The target is the bacterial putative nitrogen regulatory protein P-II glnB-like protein 1.

Target sequence: MKMIQAIVRPEKANDVVLSLEKTGILALTRMDVMGHGRQRGIHVGTIHYAEIAKVFFMIVVENHDMDRAVNAIRIAACTGNPGDGKIFVSSLLESRTIRESGKSVASQKITDHESTPLSGKGV

Starting nanobody binder, numbered sequentially along the chain: QVQLVESGGGLVQPGGSLRLSCVASGFTVSSYHVNWFRQAPGKEREFVAGVGWDADDTYYADSVKGRFTVSRDDAKNTVYLQMNSLKPEDTGVYYCKREDYDIDRNLWGQGTQVTVSS

Predicted structure:
Amino acid sequence: MKMIQAIVRPEKANDVVLSLEKTGILALTRMDVMGHGRQRGIHVGTIHYAEIAKVFFMIVVENHDMDRAVNAIRIAACTGNPGDGKIFVSSLLESRTIRESGKSVASQKITDHESTPLSGKGV
Amino acid sequence: QVQLVESGGGLVQPGGSLRLSCVASGFTVSSYHVNWFRQAPGKEREFVAGVGWDADDTYYADSVKGRFTVSRDDAKNTVYLQMNSLKPEDTGVYYCKREDYDIDRNLWGQGTQVTVSS
Repeated sequence: MKMIQAIVRPEKANDVVLSLEKTGILALTRMDVMGHGRQRGIHVGTIHYAEIAKVFFMIVVENHDMDRAVNAIRIAACTGNPGDGKIFVSSLLESRTIRESGKSVASQKITDHESTPLSGKGV
Repeated sequence: QVQLVESGGGLVQPGGSLRLSCVASGFTVSSYHVNWFRQAPGKEREFVAGVGWDADDTYYADSVKGRFTVSRDDAKNTVYLQMNSLKPEDTGVYYCKREDYDIDRNLWGQGTQVTVSS
């Protein structure tokens, strides 16, 4: 598994979600964040804001989905201008769903046996 | 039992056609995104095509657009992949996958072999 962390422009965030969905990538979390980047902040009247609003995506994918997910994000988020953001990819050792009880009887392929992870369903 | 079973693979000449079936058991297929993947020998699995919750919500990899069509029959609880104008590059094991918001609950079929050669 891979962890994808993407920082993108707020006005591009919905385009990123749609781009991922159009490739069948549904599992994501997004957060509103404030970033210190090369963009140097913004001015509103005489007030200088050193931080700029961004959207942070956390996306866990299987290895075969990684390149497709990264490309979907990059294409949807890119304007060609400074401040477009960045994508980080790291290896993820495991994922556990908090609500998982094993009630569904069908174990995951990897944990078909007595390793009963406490995983939650995202409903 | 919750499972997906693919069928309809085989040997076909370039330019030929095949229709793959993905039969779902233990769940309603229209409640999920169902995607087709393929894996050539020595390569990683790659996305081919998919259908969302609405049967009209279909999406394709660039390499198959205009040649492949995904569809769903809710009465048979089955997703189809119609493959036309087949190329040697389309050779591989084709899998269907049920997508979930919880990656630990994703479900794979066993796969069906497609071979495109003269």

All structures and outcomes here are computational, coming from prediction rather than from an assay.

Step 1 introduces Asp100Ser/Arg105Tyr into the binder's CDR3 and is predicted to be neutral. Asp100 only grazes target Ala27, whereas Ser100 hydrogen-bonds to target Glu114. Tyr105 also rests against Glu114 but gives up the salt bridge between Arg105 and target Glu100, and binder Trp53 gains contact with target Glu21. The gains and losses may offset each other. The starting design remains the parent sequence, on which each step builds until a variant ranks better.

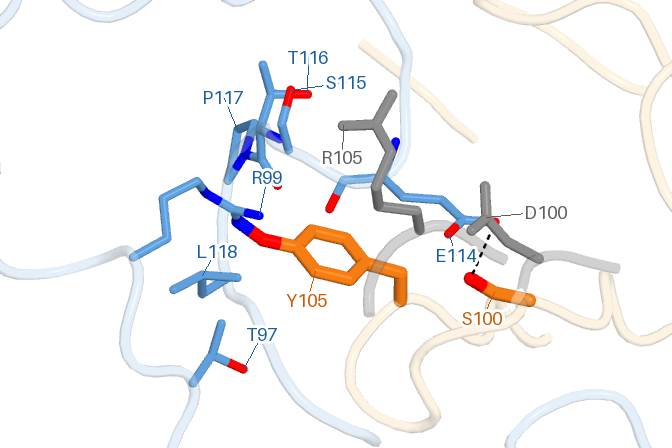
Asp100Ser/Arg105Tyr near target Thr97, Arg99 and Glu114, with old side chains in gray, new ones in orange and target residues in blue. Here and below, any dashes link polar atoms that lie close in one sampled model; the description keeps to bonds found in a majority of the models.

In step 2, Asn35Arg/Glu99Asp ranks about the same as the parent sequence and is not kept. In CDR1, Asn35 hardly reaches target Thr23 and Gly24. The longer Arg35 hydrogen-bonds to the Thr23 backbone, lies against Gly24 and forms a salt bridge with target Asp65. However, it also approaches the like-charged target Arg68, which may cancel the benefit. Asp99 in CDR3 stays as peripheral as Glu99, while the pose shifts and binder Arg45 leaves target His64.

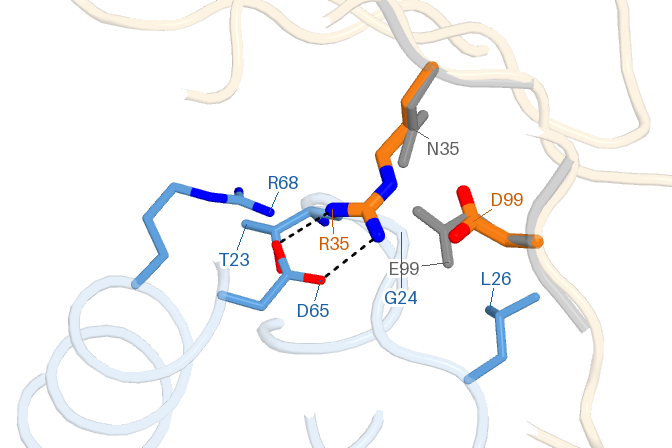
Asn35Arg/Glu99Asp near target Thr23, Asp65 and Arg68, with the old binder superposed on the new pose.

Step 3, Asp100Leu/Tyr101Phe in CDR3, ranks worse and is discarded. In the parent sequence, Tyr101 lies against target Leu26, and Asp100 makes only marginal contact. Both mutations remove polar groups, but the variant cannot be placed reliably on the target, so the structural cause is unclear.

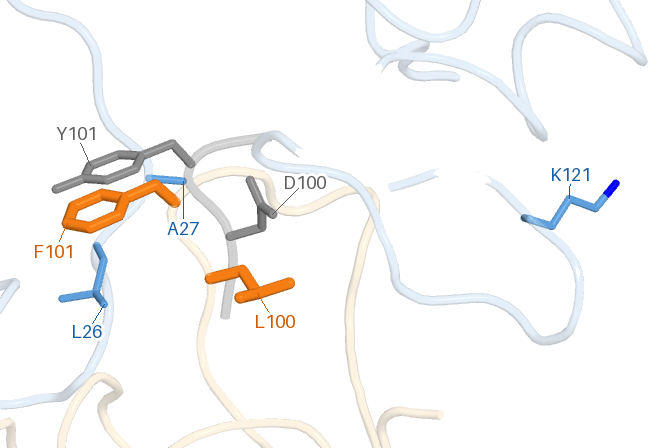
Asp100Leu/Tyr101Phe beside target Leu26, Ala27 and Lys121.

With His33Trp/Asn35Gly/Arg105Tyr, the step 4 variant is expected to be a stronger binder and becomes the parent sequence. In CDR1, His33 contacts target Leu26, whereas Trp33 covers target Thr23 and Gly24 and hydrogen-bonds to the backbone of target Lys22. Gly35 has no stable contact, though it may leave room for the indole. In CDR3, Tyr105 trades the salt bridge to target Glu100 for packing against target Thr97 and a hydrogen bond to target Arg99.

The pose also shifts: binder Tyr59 leaves target Gly24 and reaches target Arg68, binder Glu99 settles against Gly24, and binder Asp102 loses its packing with Thr97. Aromatic side chains that both pack and hydrogen-bond plausibly suit these partly polar surfaces, but no single mutation can be credited.

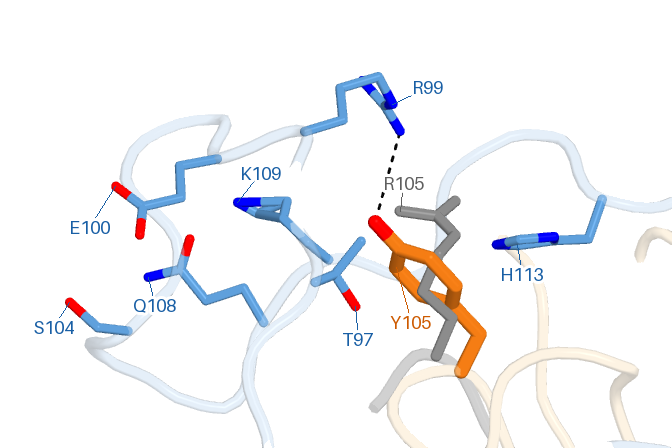
Arg105Tyr among target Thr97, Arg99, Glu100 and His113.

Step 5 tests Lys97His/Tyr105Asn in CDR3, which is predicted to be strongly deleterious and is dropped. Binder Lys97 forms salt bridges with target Glu62 and Asp65, a role that a shorter, mostly uncharged histidine is unlikely to fill. Asn105 lacks the ring and reach with which tyrosine meets target Thr97 and Arg99. Either loss could matter, although the variant has no dependable pose to confirm this.

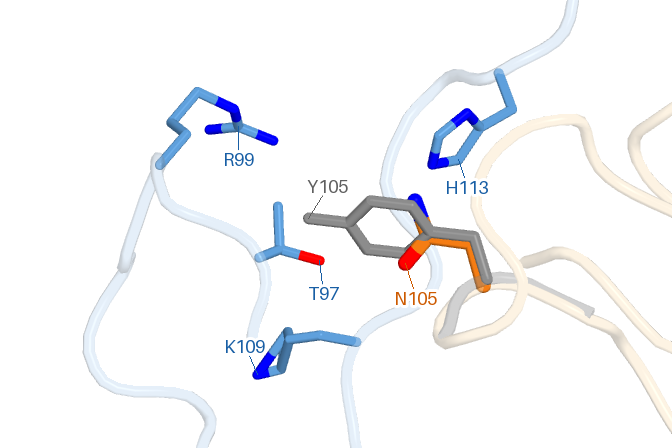
Tyr105Asn superposed on the parent pose, near target Thr97, Arg99 and His113.

The reversions Trp33His/Tyr105Arg in step 6 rank far worse, leaving the parent sequence unchanged. They remove the indole that meets target Lys22 to Gly24 and the phenol that meets target Thr97 and Arg99, and the new contacts are uncertain. This variant differs from the starting design only by Asn35Gly, so the glycine alone does not reproduce the gain of step 4.

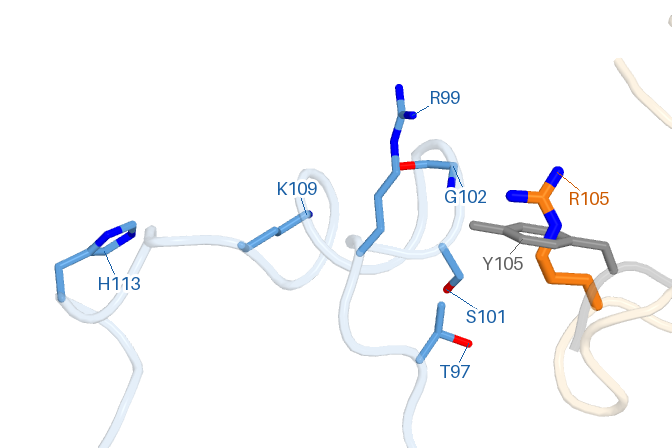
Tyr105Arg near target Thr97, Arg99, Lys109 and His113.

Step 7, Trp33His/Tyr105Ser, is expected to give a much weaker binder and is rejected. The same two aromatic side chains are lost, and again no reliable pose emerges. Since a small, neutral serine also fares poorly alongside His33, the charge of Arg105 is unlikely to be the whole explanation for step 6. Neither step separates the contribution of binder Trp33 from that of Tyr105.

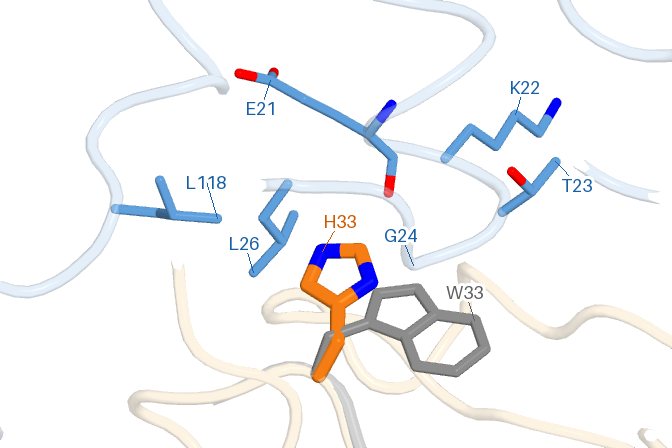
Trp33His superposed on the parent pose, beside target Lys22, Thr23, Gly24 and Leu26.

In step 8, Ser31Asp/Tyr59Arg/Arg98Trp ranks far worse and is not retained. Ser31 in CDR1 and Arg98 in CDR3 have no persistent target contact, while Tyr59 in CDR2 rests on target Thr23 and Arg68. An arginine there could repel Arg68, but with three mutations and an unresolved pose this remains conjecture.

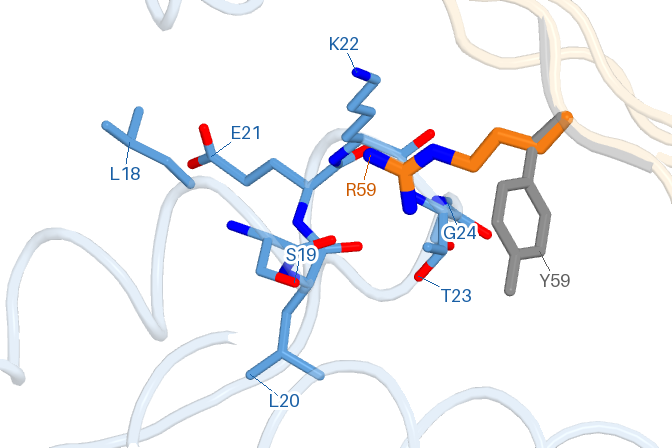
Tyr59Arg superposed on the parent pose, near target Glu21, Lys22 and Thr23.

Step 9 places Glu99Pro/Asp100Ser in CDR3 and is predicted to be beneficial, so both mutations enter the parent sequence. Glu99 lies against target Gly24 and Leu26 but brings its negative charge close to target Asp65. Pro99 keeps the packing without the charge and may also stiffen the loop. Ser100, like the aspartate, only brushes target Leu26 and Ala27. The pose shifts, and binder Trp53 loses contact with Leu26. Reduced repulsion is a plausible explanation, though the two mutations are not tested separately.

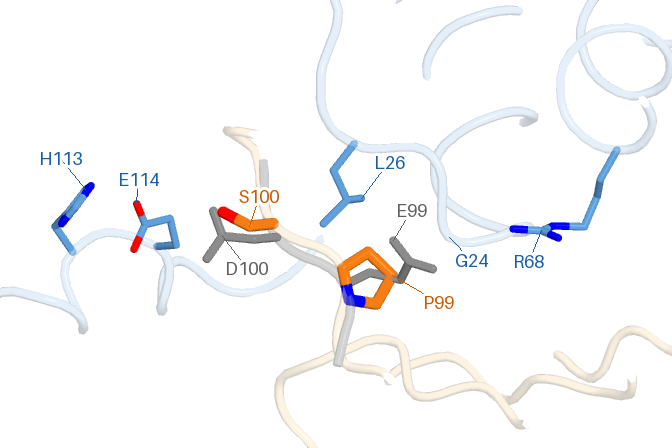
Glu99Pro/Asp100Ser near target Gly24, Leu26, Arg68 and Glu114.

Ser100Leu/Tyr101Phe, in step 10, ranks far worse and is set aside. Leu100 remains at the margin of target Leu26 and Ala27, and Phe101 meets Leu26 as the tyrosine does. The contacts therefore do not explain the result, although the same pair of residues is also disfavored in step 3.

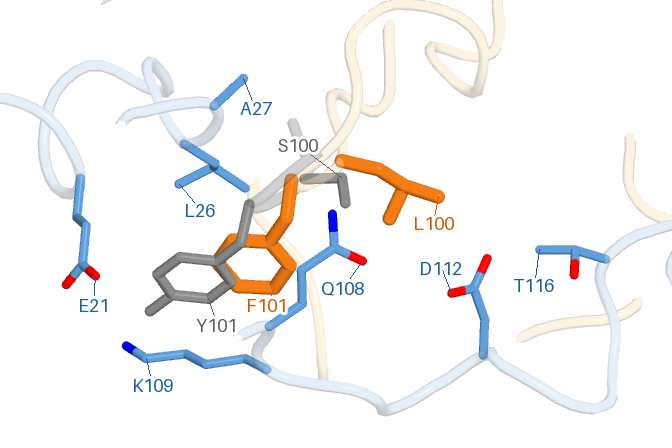
Ser100Leu/Tyr101Phe near target Glu21, Leu26 and Ala27.

Step 11, Ser31Phe/Trp53Lys, is predicted to be neutral, and the parent sequence stands. Neither position, in CDR1 and CDR2 respectively, holds a stable target contact before or after mutation, which may be why such different side chains are tolerated. Elsewhere, binder Val2 reaches target Asp112, and target Glu114 gains packing from binder Tyr32 and a hydrogen bond from binder Ser100, without any net benefit.

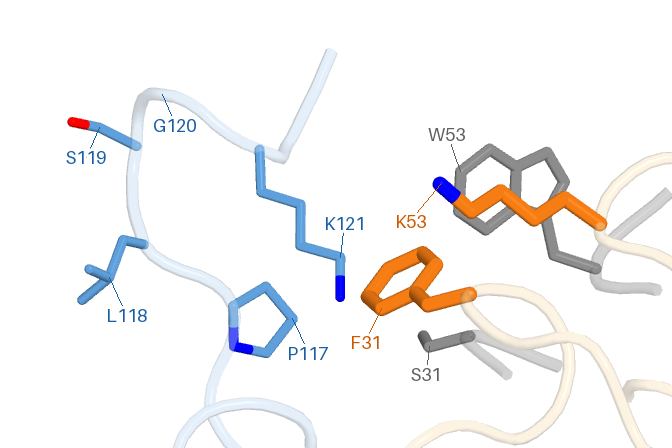
Ser31Phe/Trp53Lys with the target segment from Pro117 to Lys121.

In step 12, Ser31Met/Ser100Ala/Tyr101His yields what is expected to be a much weaker binder and is not carried forward. Ser31 has no lasting contact to lose, but Ala100 removes a hydroxyl, and His101 substitutes a smaller, more polar ring for the one lying on target Leu26. Poorer packing against that leucine is possible, though the variant's placement is too uncertain to tell.

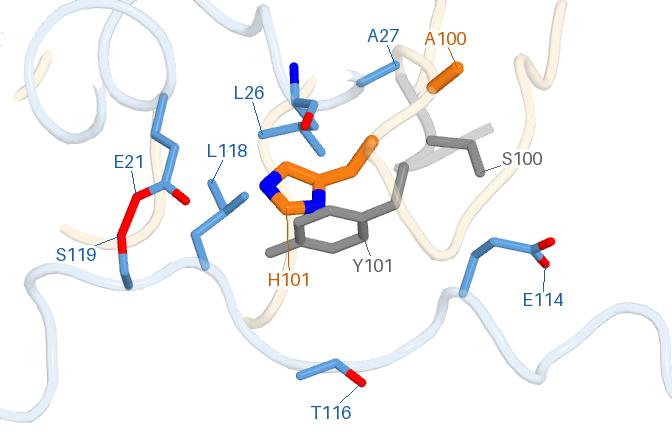
Ser100Ala/Tyr101His superposed on the parent pose, near target Leu26, Ala27 and Glu114.

Step 13 combines Asp57Ser/Arg98Lys/Tyr105Leu, ranks worse and is discarded. Binder position 57 in CDR2 only skims target Lys22 with either side chain, and Lys98 scarcely reaches target Glu114. Leu105 loses the tyrosine's hydrogen bond to target Arg99 and makes only glancing contact with target Ile110, Asp112 and Glu114. That loss may outweigh a new contact between binder Trp33 and target Arg68.

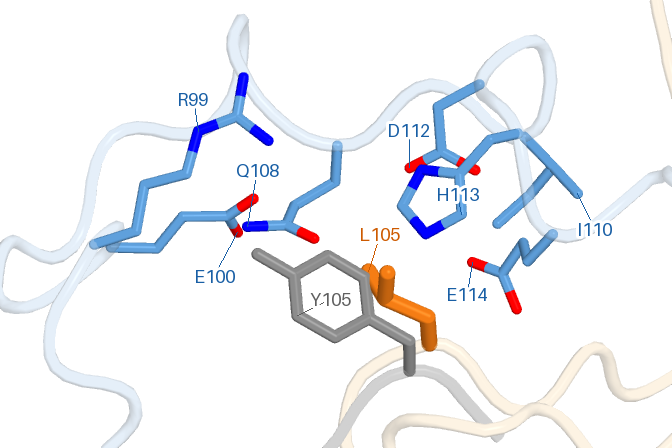
Tyr105Leu among target Arg99, Ile110, Asp112 and Glu114.

The step 14 pair, Ser100Ile/Tyr101Trp, is predicted to be strongly deleterious and is rejected. Despite its larger ring, Trp101 fails to keep the tyrosine's packing with target Leu26, and Ile100 stays peripheral. As the pose shifts, binder Pro99 leaves Leu26 and binder Asp104 loses its hydrogen bond to target Thr97. Binder Phe37, Trp53 and Ile103 gain contacts with target Arg68, Leu26 and Met1, respectively. The added bulk may displace CDR3 at a cost these contacts cannot repay.

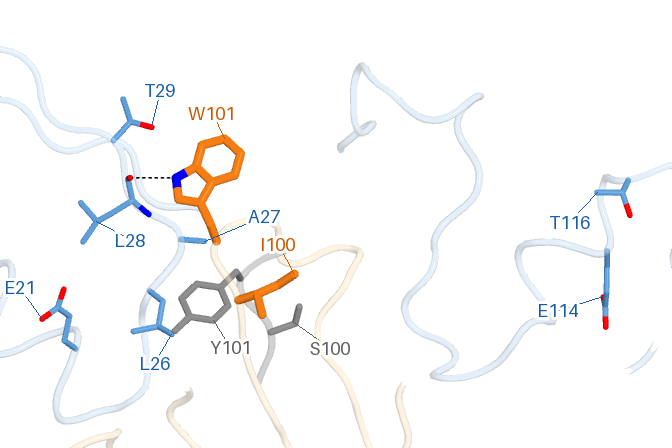
Ser100Ile/Tyr101Trp near target Leu26, Ala27, Leu28 and Glu114.

In step 15, Arg98Ile/Ser100Thr ranks far worse than the parent sequence, which is retained. Neither original residue makes substantial target contact, and the variant has no trustworthy pose, so contacts offer no explanation. Two β-branched side chains flanking binder Pro99 might disturb the shape of CDR3.

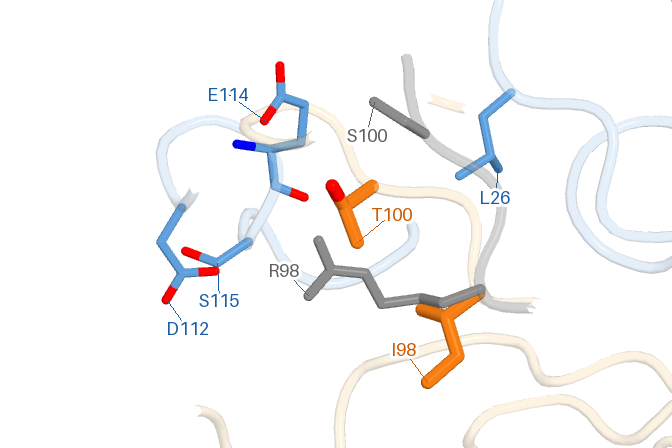
Arg98Ile/Ser100Thr superposed on the parent pose, near target Leu26, Asp112 and Glu114.

Step 16, Asp102Ile/Ile103Thr in CDR3, is expected to produce a much weaker binder and is dropped. Asp102 hydrogen-bonds to target Thr97, while Ile103 nestles against target Val60, Val61 and Glu62. The variant's own contacts are unresolved, but an isoleucine side chain cannot make that hydrogen bond, and threonine offers the valines less nonpolar surface. Reversing the polar and nonpolar order may thus mismatch both sites.

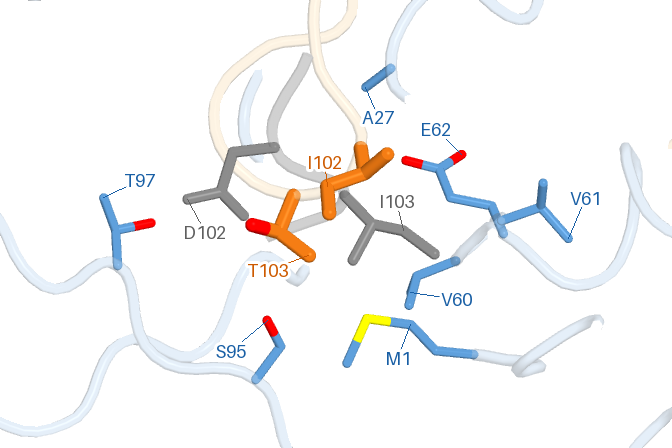
Asp102Ile/Ile103Thr beside target Val60, Val61, Glu62 and Thr97.

Step 17 introduces Trp53Lys/Tyr59Leu into CDR2, ranks better and is kept. Binder position 53 has no stable target contact with either residue, and Leu59 lies against target Thr23 and Arg68 just as Tyr59 does, so the contacts do not account for the gain. The neutral result of step 11, which includes Trp53Lys, hints at a role for Leu59 but does not isolate it.

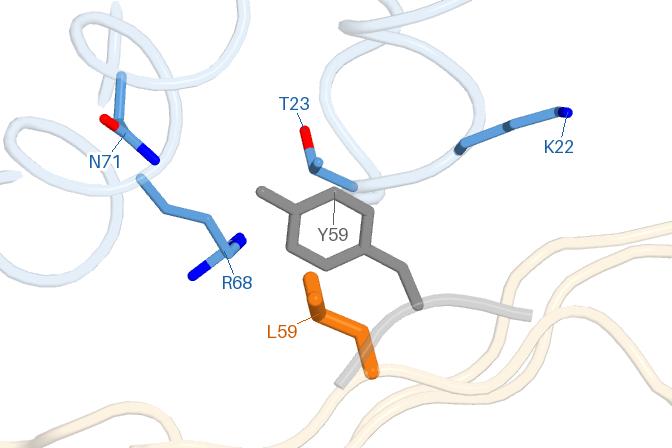
Tyr59Leu near target Lys22, Thr23, Arg68 and Asn71.

The best design overall is the step 17 variant, which carries His33Trp/Asn35Gly/Trp53Lys/Tyr59Leu/Glu99Pro/Asp100Ser/Arg105Tyr. It ranks far better than the starting design, and its interface is predicted with moderate confidence.

Final sequence: QVQLVESGGGLVQPGGSLRLSCVASGFTVSSYWVGWFRQAPGKEREFVAGVGKDADDTLYADSVKGRFTVSRDDAKNTVYLQMNSLKPEDTGVYYCKRPSYDIDYNLWGQGTQVTVSS

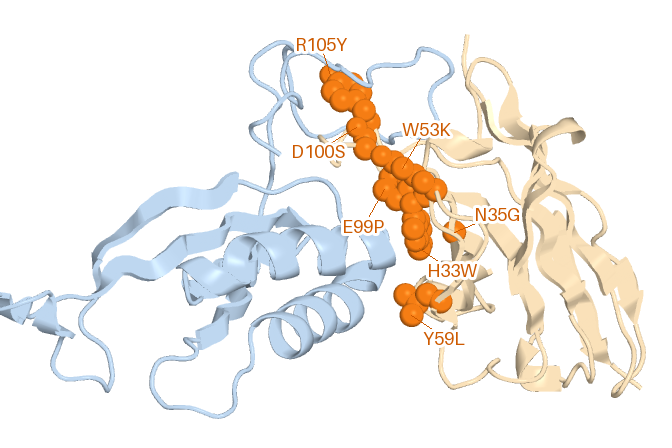
The whole final complex, with the target in pale blue, the binder in pale orange and side chains that differ from the start as orange spheres.

Against this target, the predictions favor a binder that covers target Lys22 to Leu26 with uncharged side chains. Binder Trp33 supplies packing and a backbone hydrogen bond, Leu59 spans target Thr23 and Arg68, and Pro99 and Tyr101 meet target Leu26. They also favor a positive Lys97 facing target Glu62 and Asp65, and a nonpolar Ile103 against target Val60. Polar CDR3 groups complete the final model: binder Ser100 hydrogen-bonds to target Glu114, Asp104 to target Thr97 and Ser104, and Tyr105 now to target Glu100, while Arg98 pairs with target Asp112. The binder's framework adds Phe37 and Trp108 against target His64 and Phe47 against target Arg68, although these are untested by mutation.

The predictions disfavor variants that remove Trp33 and Tyr105 together, lose the charge of Lys97, replace Tyr101 while making position 100 nonpolar, or swap the polarity of binder positions 102 and 103. They also suggest avoiding like charges near target Asp65 and Arg68, whereas binder position 53 appears tolerant. Because every step changes several residues, these preferences are firmer for combinations than for any single position.